Variants of a minibinder against Streptomyces 4-hydroxy-4-methyl-2-oxoglutarate aldolase

The target was 4-hydroxy-4-methyl-2-oxoglutarate aldolase from Streptomyces.

Target sequence: MRTTPIATADLADEHGDDLRVCDVQFTSYGALASFAGPVRTVSCPEDNALLHELLRTPGEGCVVVVEGGASLRAALLGDLMAGRARDNGWAGVVVHGAVRDSGVLAGMGIGIQALGTNPRKSGKAGAGSVDVPVTFGGVTFTTGDILHADHDGVVLLPSA

Starting minibinder: SIAGDSGAEAAALRAARKASFERRMATMTEIAKSSIQANEEARERKAANGLGPDEKDELDDDDDSSDEELARFLTKRFSKIISEYQELLRQQ

Computed backbone of the complex, before any changes:
């Protein structure tokens, strides 16, 4: 069920130019610096309603990739939502945006990478989409891609 | 074969659009089931503790919604997915 994380540098050695490497420099906020799993996507600029509802569902070892538009103006993920994600079996969340409650997140057994923090929470008007392709860092993330993340980066295994 | 390339490309695009629609609908169905169950579990927990169904307790998330808000949210999301697929079909 769970994908075993492999060091992203080892994957780069193995796959060479076929490895899809995200150029965004994330910071690790969760207790699991290394994580991996099938991708699910959410596009939700400054609005976390869809992310919240997705993370309530069984995660099945997947990693949610969140396109928040690189906004640091409001957090898309906090301690309660991250705890629900961990408890529901999500392997991790990669946030192209901000998180909050980072001191609490540091002790949670889930992978969390984000651009930074903001104490303000996002709105919940329900804007955005789930399981649509999202693009950042020179890589398009599609639901079903296999993601590995660690302190060196976020990568997707080559397509079929 | 070069002779079949444009027909094969059109068929592949239709298949990809259909698969995307099916996946997005399946995801929203899963979200609906889990959110409805979570609201029911919260209602049962509150009743066991002597609280009304709309009273907040310490386990409620600030982002939690009433049954009516959830229904409007889900309706909006399903409608968006359906409308986007209908628009893609019109472009064919």
């Amino acid at each position: 069920m769970r994908t075993t994380p492999i060091a992203t540098a080892d994957l780069a050695d193995e796959h060479g130019d076929d490895l899809r490497v995200c150029d965004v420099q994330f910071t690790s906020y969760g207790a699991l610096a290394s994580f991996a799993g099938p991708v699910r996507t959410v596009s939700c600029p400054e609005d976390n309603a869809l992310l919240h509802e997705l993370l309530r569902t069984p995660g099945e070892g997947c990693v949610v990739v969140v396109e928040g538009g690189a906004s640091l103006r409001a957090a898309l993920l906090g301690d309660l939502m991250a705890g629900r994600a961990r408890d529901n079996g999500w392997a991790g969340v990669v946030v192209h945006g901000a998180v909050r409650d980072s001191g609490v997140l540091a002790g949670m057994g889930i992978g969390i990478q984000a651009l930074g923090t903001n104490p303000r929470k996002s709105g919940k008007a329900g804007a955005g989409s789930v399981d649509v392709p999202v693009t950042f860092g020179g890589v398009t993330f599609t639901t079903g891609d296999i993601l590995h993340a660690d302190h060196d980066g976020v990568v997707l295994l080559p397509s079929a | 074969s070069i002779a079949g390339d444009s027909g094969a490309e059109a068929a592949a695009l239709r298949a990809a659009r259909k698969a995307s629609f099916e996946r997005r609908m399946a995801t929203m169905t899963e979200i609906a089931k889990s959110s409805i169950q979570a609201n029911e579990e919260a209602r049962e927990r509150k009743a066991a503790n002597g609280l009304g169904p709309d009273e907040k307790d310490e386990l409620d998330d600030d982002d939690d919604s009433s049954d009516e808000e959830l229904a409007r949210f889900l309706t909006k999301r399903f409608s968006k997915i359906i409308s986007e697929y209908q628009e893609l079909l019109r472009q064919q």

All structures and outcomes described here were predicted by a model, and none was measured in an experiment.

The first variant, T27K, ranked far lower than the starting design, which served as the parent. Thr27, in helix 1 of the binder, had hydrogen-bonded to target Arg40 and Asp131 and rested against Val130 and Asp131. The lysine variant could not be placed reliably on the target. A long, positive side chain probably could not reproduce those short-range bonds and may have been repelled by Arg40.

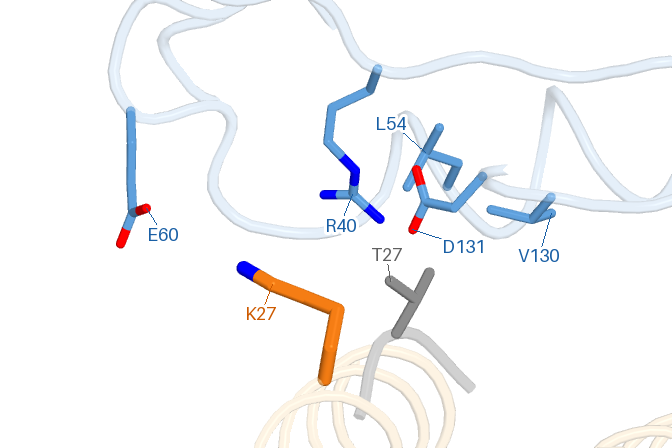
T27K beside target Arg40, Val130 and Asp131, with the old side chain in gray, the new one in orange and target residues in blue. Each close-up shows one of several predicted models, with close polar atoms joined by dashes; the text counts only contacts that most of the models share.

Predicted binding was weaker when D61L and R77N were made together. In the parent, loop residue Asp61 formed a hydrogen bond with target His52 and a salt bridge with Arg84. Binder Arg77, in helix 2, lay against target Leu50 and bonded to the backbone of Gly126 and Gly128. The variant's binding mode was uncertain. Leucine cannot make aspartate's polar contacts and asparagine lacks arginine's reach, so either mutation or both could have been responsible.

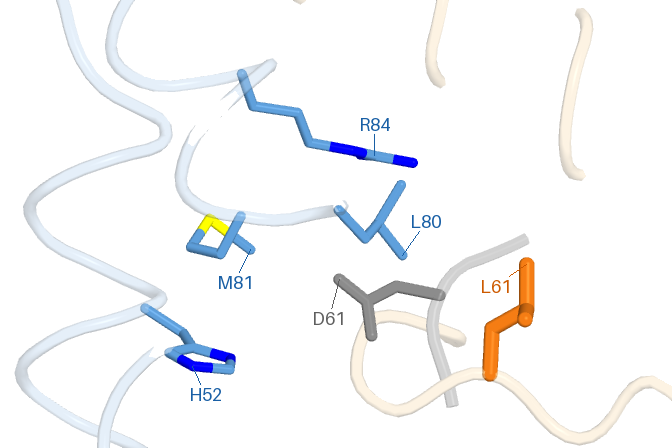
D61L with target His52, Leu80, Met81 and Arg84.

M28Q, in helix 1, was predicted to be highly damaging. Met28 had only grazed target Leu50, yet no dependable complex was obtained with glutamine. So slight a contact did not explain the loss, although the nonpolar methionine may have supported the binder's own fold.

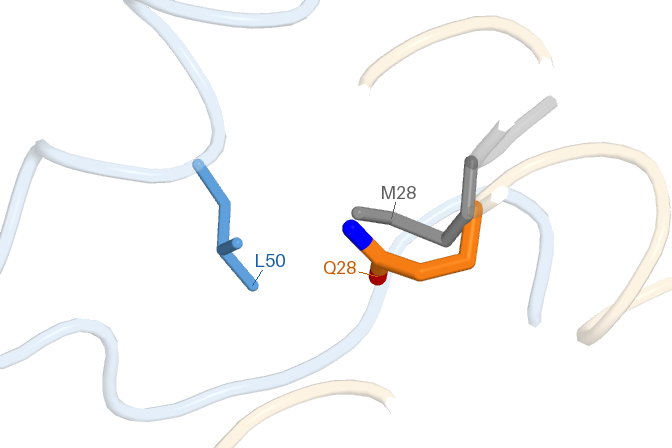
M28Q with target Leu50.

Computed binding went down with R24M. Arg24 in helix 1 had leaned on target Val132, and the methionine variant had no well-defined placement. Methionine can also make nonpolar contact with valine, which suggested that arginine's charged, hydrogen-bonding tip mattered here, perhaps because target Asp131 was nearby.

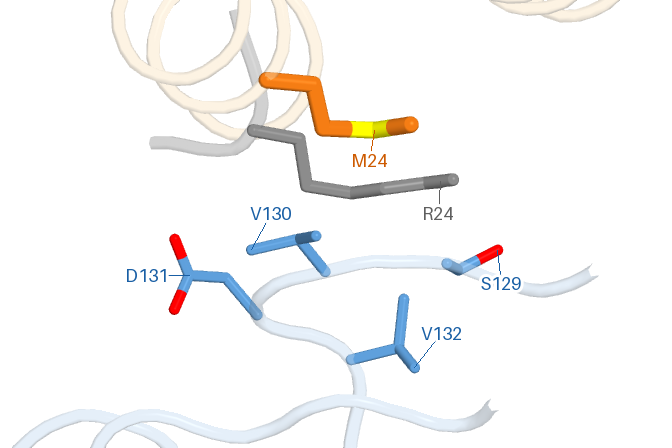
R24M with the target loop from Ser129 to Val132.

The I31H variant ranked far lower than the parent. Ile31 in helix 1 had nestled against target Glu53, Leu54 and Thr57, at the end of a target helix. With histidine, the model did not settle on a bound arrangement. A flat, polar ring was probably a poor substitute for a branched hydrocarbon next to Leu54.

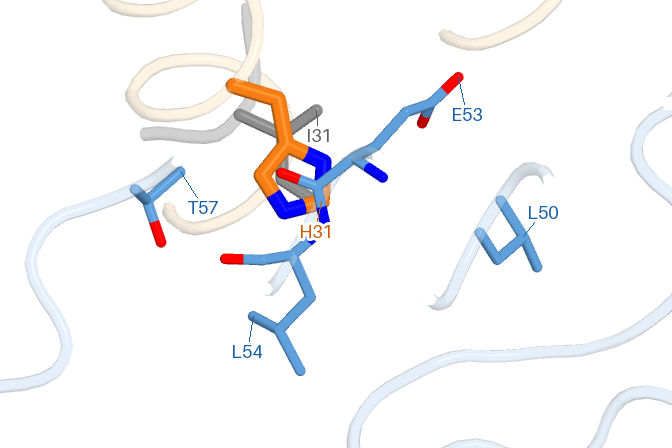
I31H with target Leu50, Glu53, Leu54 and Thr57.

With I31K at the same position, predicted binding was much weaker, and the variant's contacts could not be assigned reliably. Lysine would bring a charge to the surface that isoleucine had covered, and removing water from a charged group is costly. Both substitutions were consistent with a need for a compact, nonpolar side chain.

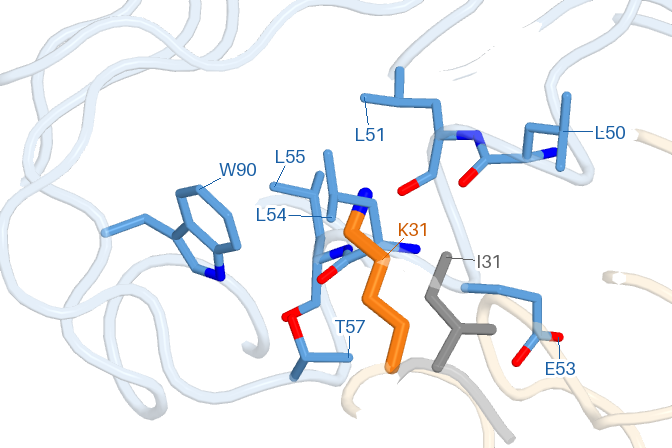
I31K laid onto the parent's pose, with target residues including Leu50, Glu53, Leu54 and Thr57.

S66D was predicted to be tolerated, leaving the rank about the same. Neither serine nor aspartate at this loop position made a lasting contact with the target, which probably explained why the added charge mattered little. Binder Asp64 gained a hydrogen bond to target His52 without evident benefit, and the starting design remained the parent.

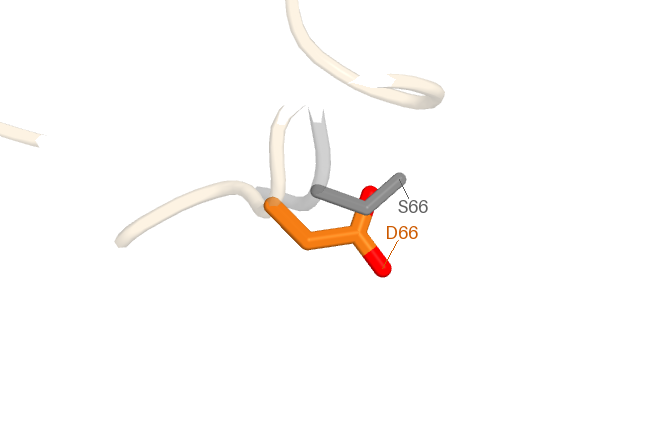
S66D, with no target residue close enough to be drawn.

Computed binding went down sharply with F73Q. Phe73 in helix 2 had covered a patch formed by target Ala49, Leu50, Glu53 and Gly126, spanning a helix and a loop. The glutamine variant yielded no trustworthy complex. Its narrower, polar side chain presumably could not replace the broad nonpolar face of the ring.

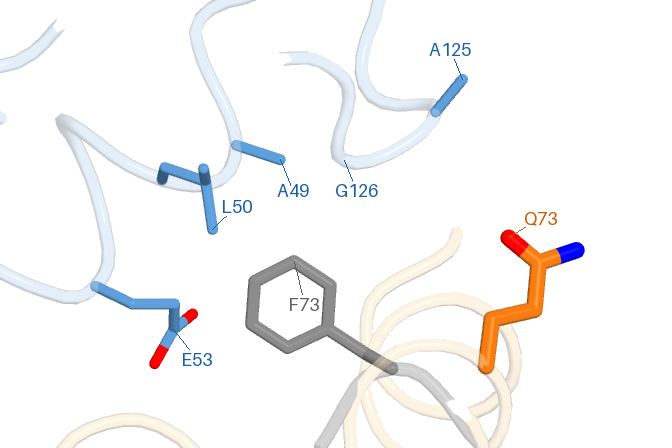
F73Q with target Ala49, Leu50, Glu53 and Gly126.

R24W was predicted to be severely damaging. Whereas binder Arg24 had contacted target Val132, the tryptophan variant could not be positioned with confidence. Like methionine, tryptophan removed the positive charge, and its rigid bulk may have added a steric penalty. Greater hydrophobicity was thus unhelpful in both forms tried here, despite the neighboring valine.

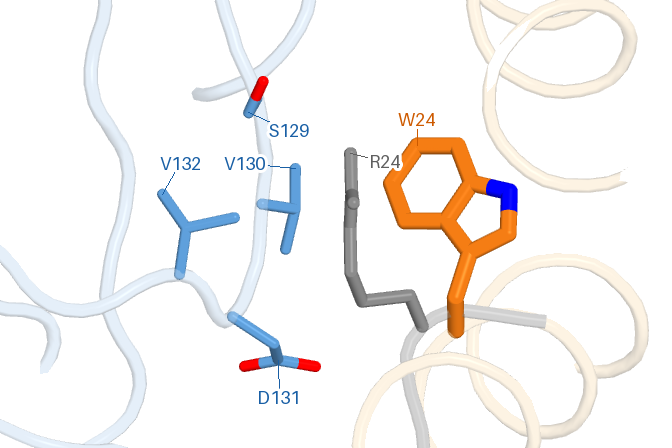
R24W laid onto the parent's pose, with target Ser129, Val130, Asp131 and Val132.

The S34Y variant ranked far higher and became the new parent. Ser34 in helix 1 had contacted only target Thr57, whereas Tyr34 lay against both Thr57 and Pro58. Aromatic rings often pair well with proline, and covering more of this loop was the likely source of the gain. Elsewhere, binder Asp64 acquired a hydrogen bond to target His52, while binder Thr27 and Asp63 lost their packing against target Asp131 and His52, respectively.

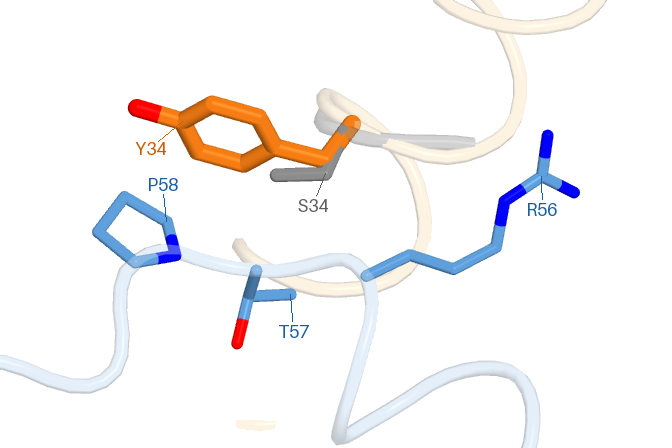
S34Y with target Arg56, Thr57 and Pro58.

Adding D60Q made predicted binding stronger, and the mutation was carried forward with S34Y. This loop residue only brushed target Leu80 and Arg84 before and after the change, so its own contacts did not explain the result. Elsewhere, binder Glu69 gained a salt bridge to target Lys124, against which binder Asp63 no longer packed. Contacts seen in the starting design also returned: the salt bridge from binder Asp62 to target Lys121 and the hydrogen bond from binder Asp63 to target Asn48. Removing a charge from this very acidic loop may have let it settle differently.

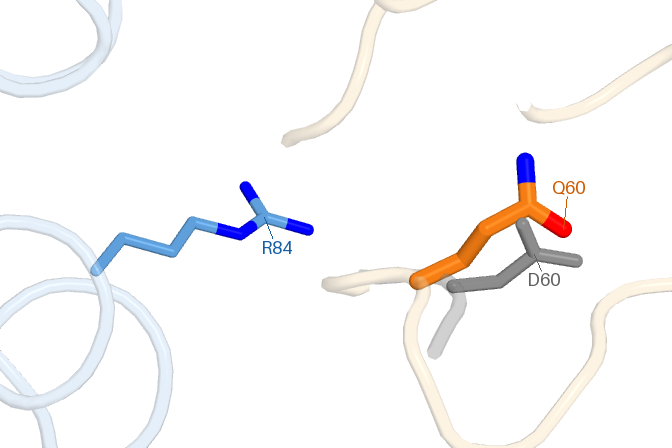
D60Q with target Arg84.

The combination of R23Y and D62Y ranked far lower than the updated parent. In helix 1, Tyr23 sat against target Asp131 and Thr143, which Arg23 had only skimmed in the parent. In the loop, Tyr62 exchanged the salt bridge to target Lys121 for packing against His52 and Leu80 and a backbone hydrogen bond with His52. Binder Ala38 also came to rest against target Arg56. However, binder Asp61, Asp63 and Glu69 lost their respective interactions with target Leu80, Asn48 and Lys124. The added packing apparently did not repay these losses, though the effects of the two mutations could not be separated.

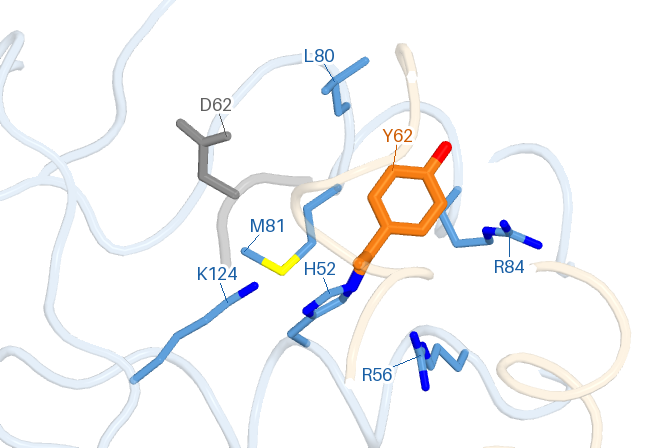
D62Y, with the parent binder laid onto the new pose, near target His52, Leu80, Arg84 and Lys124.

With E30W in helix 1, computed binding went down. Glu30 had rested on target Thr57, and Trp30 kept that contact, added a hydrogen bond to it and reached Pro58. Farther away, binder Thr27 and Asp63 lost their hydrogen bonds to target Arg40 and Asn48, and binder Asp64 lost its salt bridge to target Arg56. Accommodating the large ring may have shifted the binder enough to break these polar contacts.

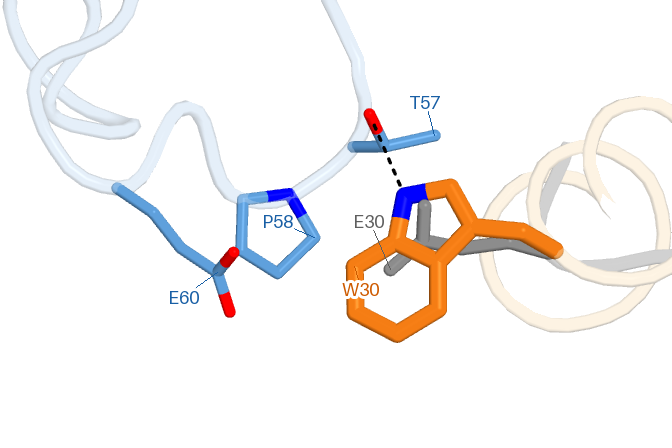
E30W with target Thr57, Pro58 and Glu60.

I31K, repeated on the parent carrying S34Y and D60Q, was again predicted to be highly damaging. Ile31 contacted target Glu53 and Leu54 in this parent, and lysine once more left the complex poorly defined. The gains made elsewhere had evidently not relaxed the preference for a nonpolar residue here.

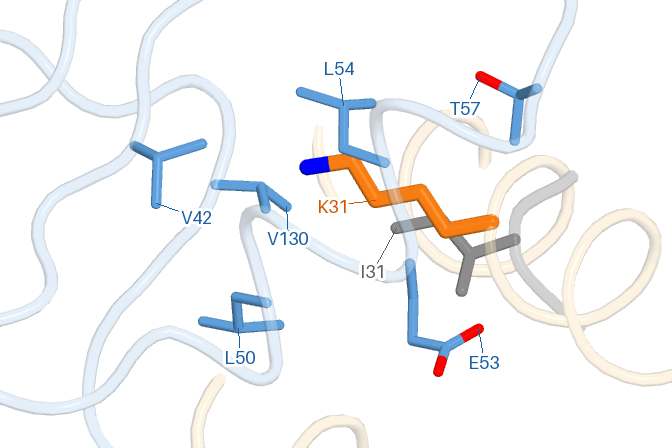
I31K laid onto the pose of the parent, with target residues including Val42, Glu53, Leu54 and Val130.

R77H was predicted to be advantageous and was retained in the parent. Arg77 had hydrogen-bonded to the backbone of target Gly126 and Gly128. His77 kept the bond to Gly126, gave up the one to Gly128 and packed against Leu50, while binder Asp63 gained contact with target Lys121. The compact ring may have suited a site with both exposed backbone and a nonpolar side chain. Arginine was therefore not required, although this did not reveal which mutation had harmed the earlier D61L and R77N variant.

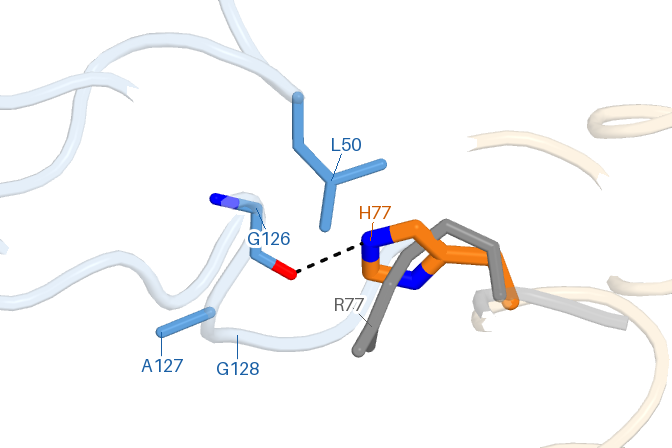
R77H with target Leu50, Gly126, Ala127 and Gly128.

L88Q left computed binding essentially unchanged and was not carried forward. Position 88, toward the end of helix 2, had no persistent contact with the target as either leucine or glutamine. The backbone hydrogen bond between binder Asp63 and target Lys124 disappeared at no apparent cost.

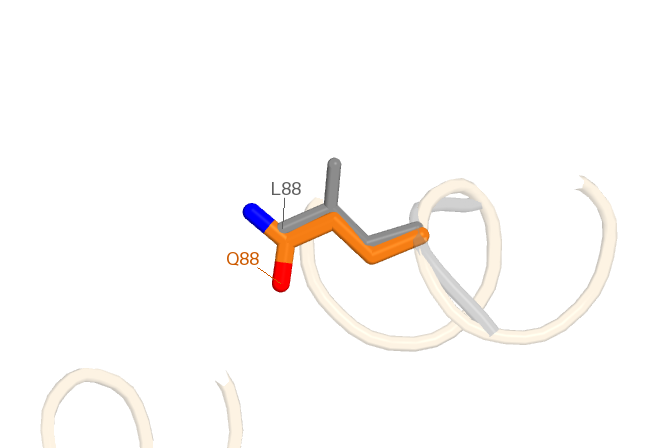
L88Q, with no target residue near enough to be shown.

The variant combining the loop mutations D62E and S65L ranked higher than the parent, and both were kept. Asp62 had by then made only glancing contact with target Lys121 and Lys124, whereas the longer Glu62 formed a salt bridge with Lys121. Leu65 lay against target Glu53, which Ser65 had scarcely reached. Binder Asp61 also gained contact with target Met81, and binder Asp63 lost its backbone hydrogen bond with target Lys124. Extra reach at either position could have helped, but neither mutation was tested alone.

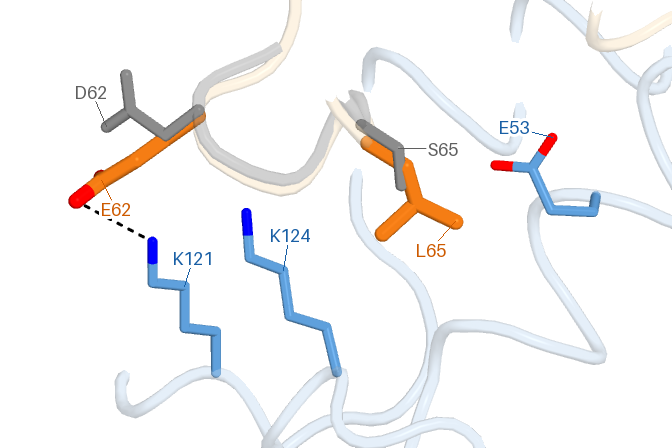
D62E and S65L with target Glu53, Lys121 and Lys124.

The best design overall carried S34Y, D60Q, D62E, S65L and R77H. It ranked far higher than the starting design, and its interface was predicted with confidence.

Final minibinder: SIAGDSGAEAAALRAARKASFERRMATMTEIAKYSIQANEEARERKAANGLGPDEKDELQDEDDLSDEELARFLTKHFSKIISEYQELLRQQ

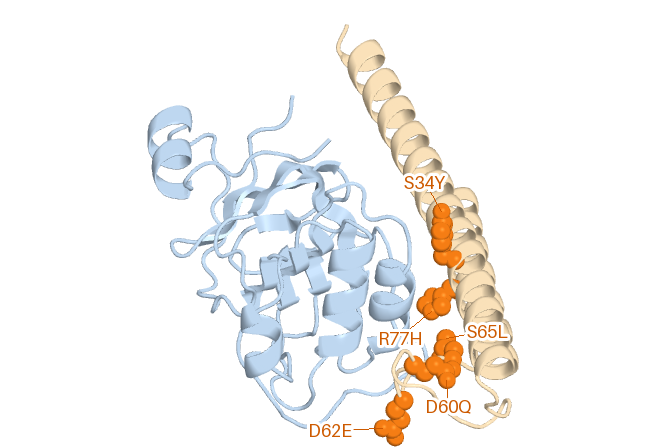
The whole final complex, with the target in pale blue, the binder in pale orange and the side chains that differ from the start as orange spheres.

Taken together, the predictions favored a binder whose helices covered the target surface from Ala49 to Pro58 and met the loop from Ala125 to Val132. In helix 1, the preferred residues were arginine at 24, a small hydrogen-bonding threonine at 27, nonpolar methionine and isoleucine at 28 and 31, and an aromatic tyrosine at 34 that reached target Pro58. In helix 2, they were phenylalanine at 73 and histidine at 77, both against target Leu50 and Gly126. The favored binder loop had neutral glutamine at 60 but kept acidic residues at 62 to 64, facing target Lys121, Arg56 and Arg84, with Glu62 and Leu65 supported only as a pair.

The predictions disfavored the polar or charged replacements tried at binder positions 28, 31 and 73, lysine at 27, and hydrophobic replacements at 24. They also disfavored tryptophan at 30 and the paired tyrosines at 23 and 62, where added local packing came with the loss of polar contacts elsewhere. The changes at positions 66 and 88, which made no steady contact with the target, had little effect on predicted binding.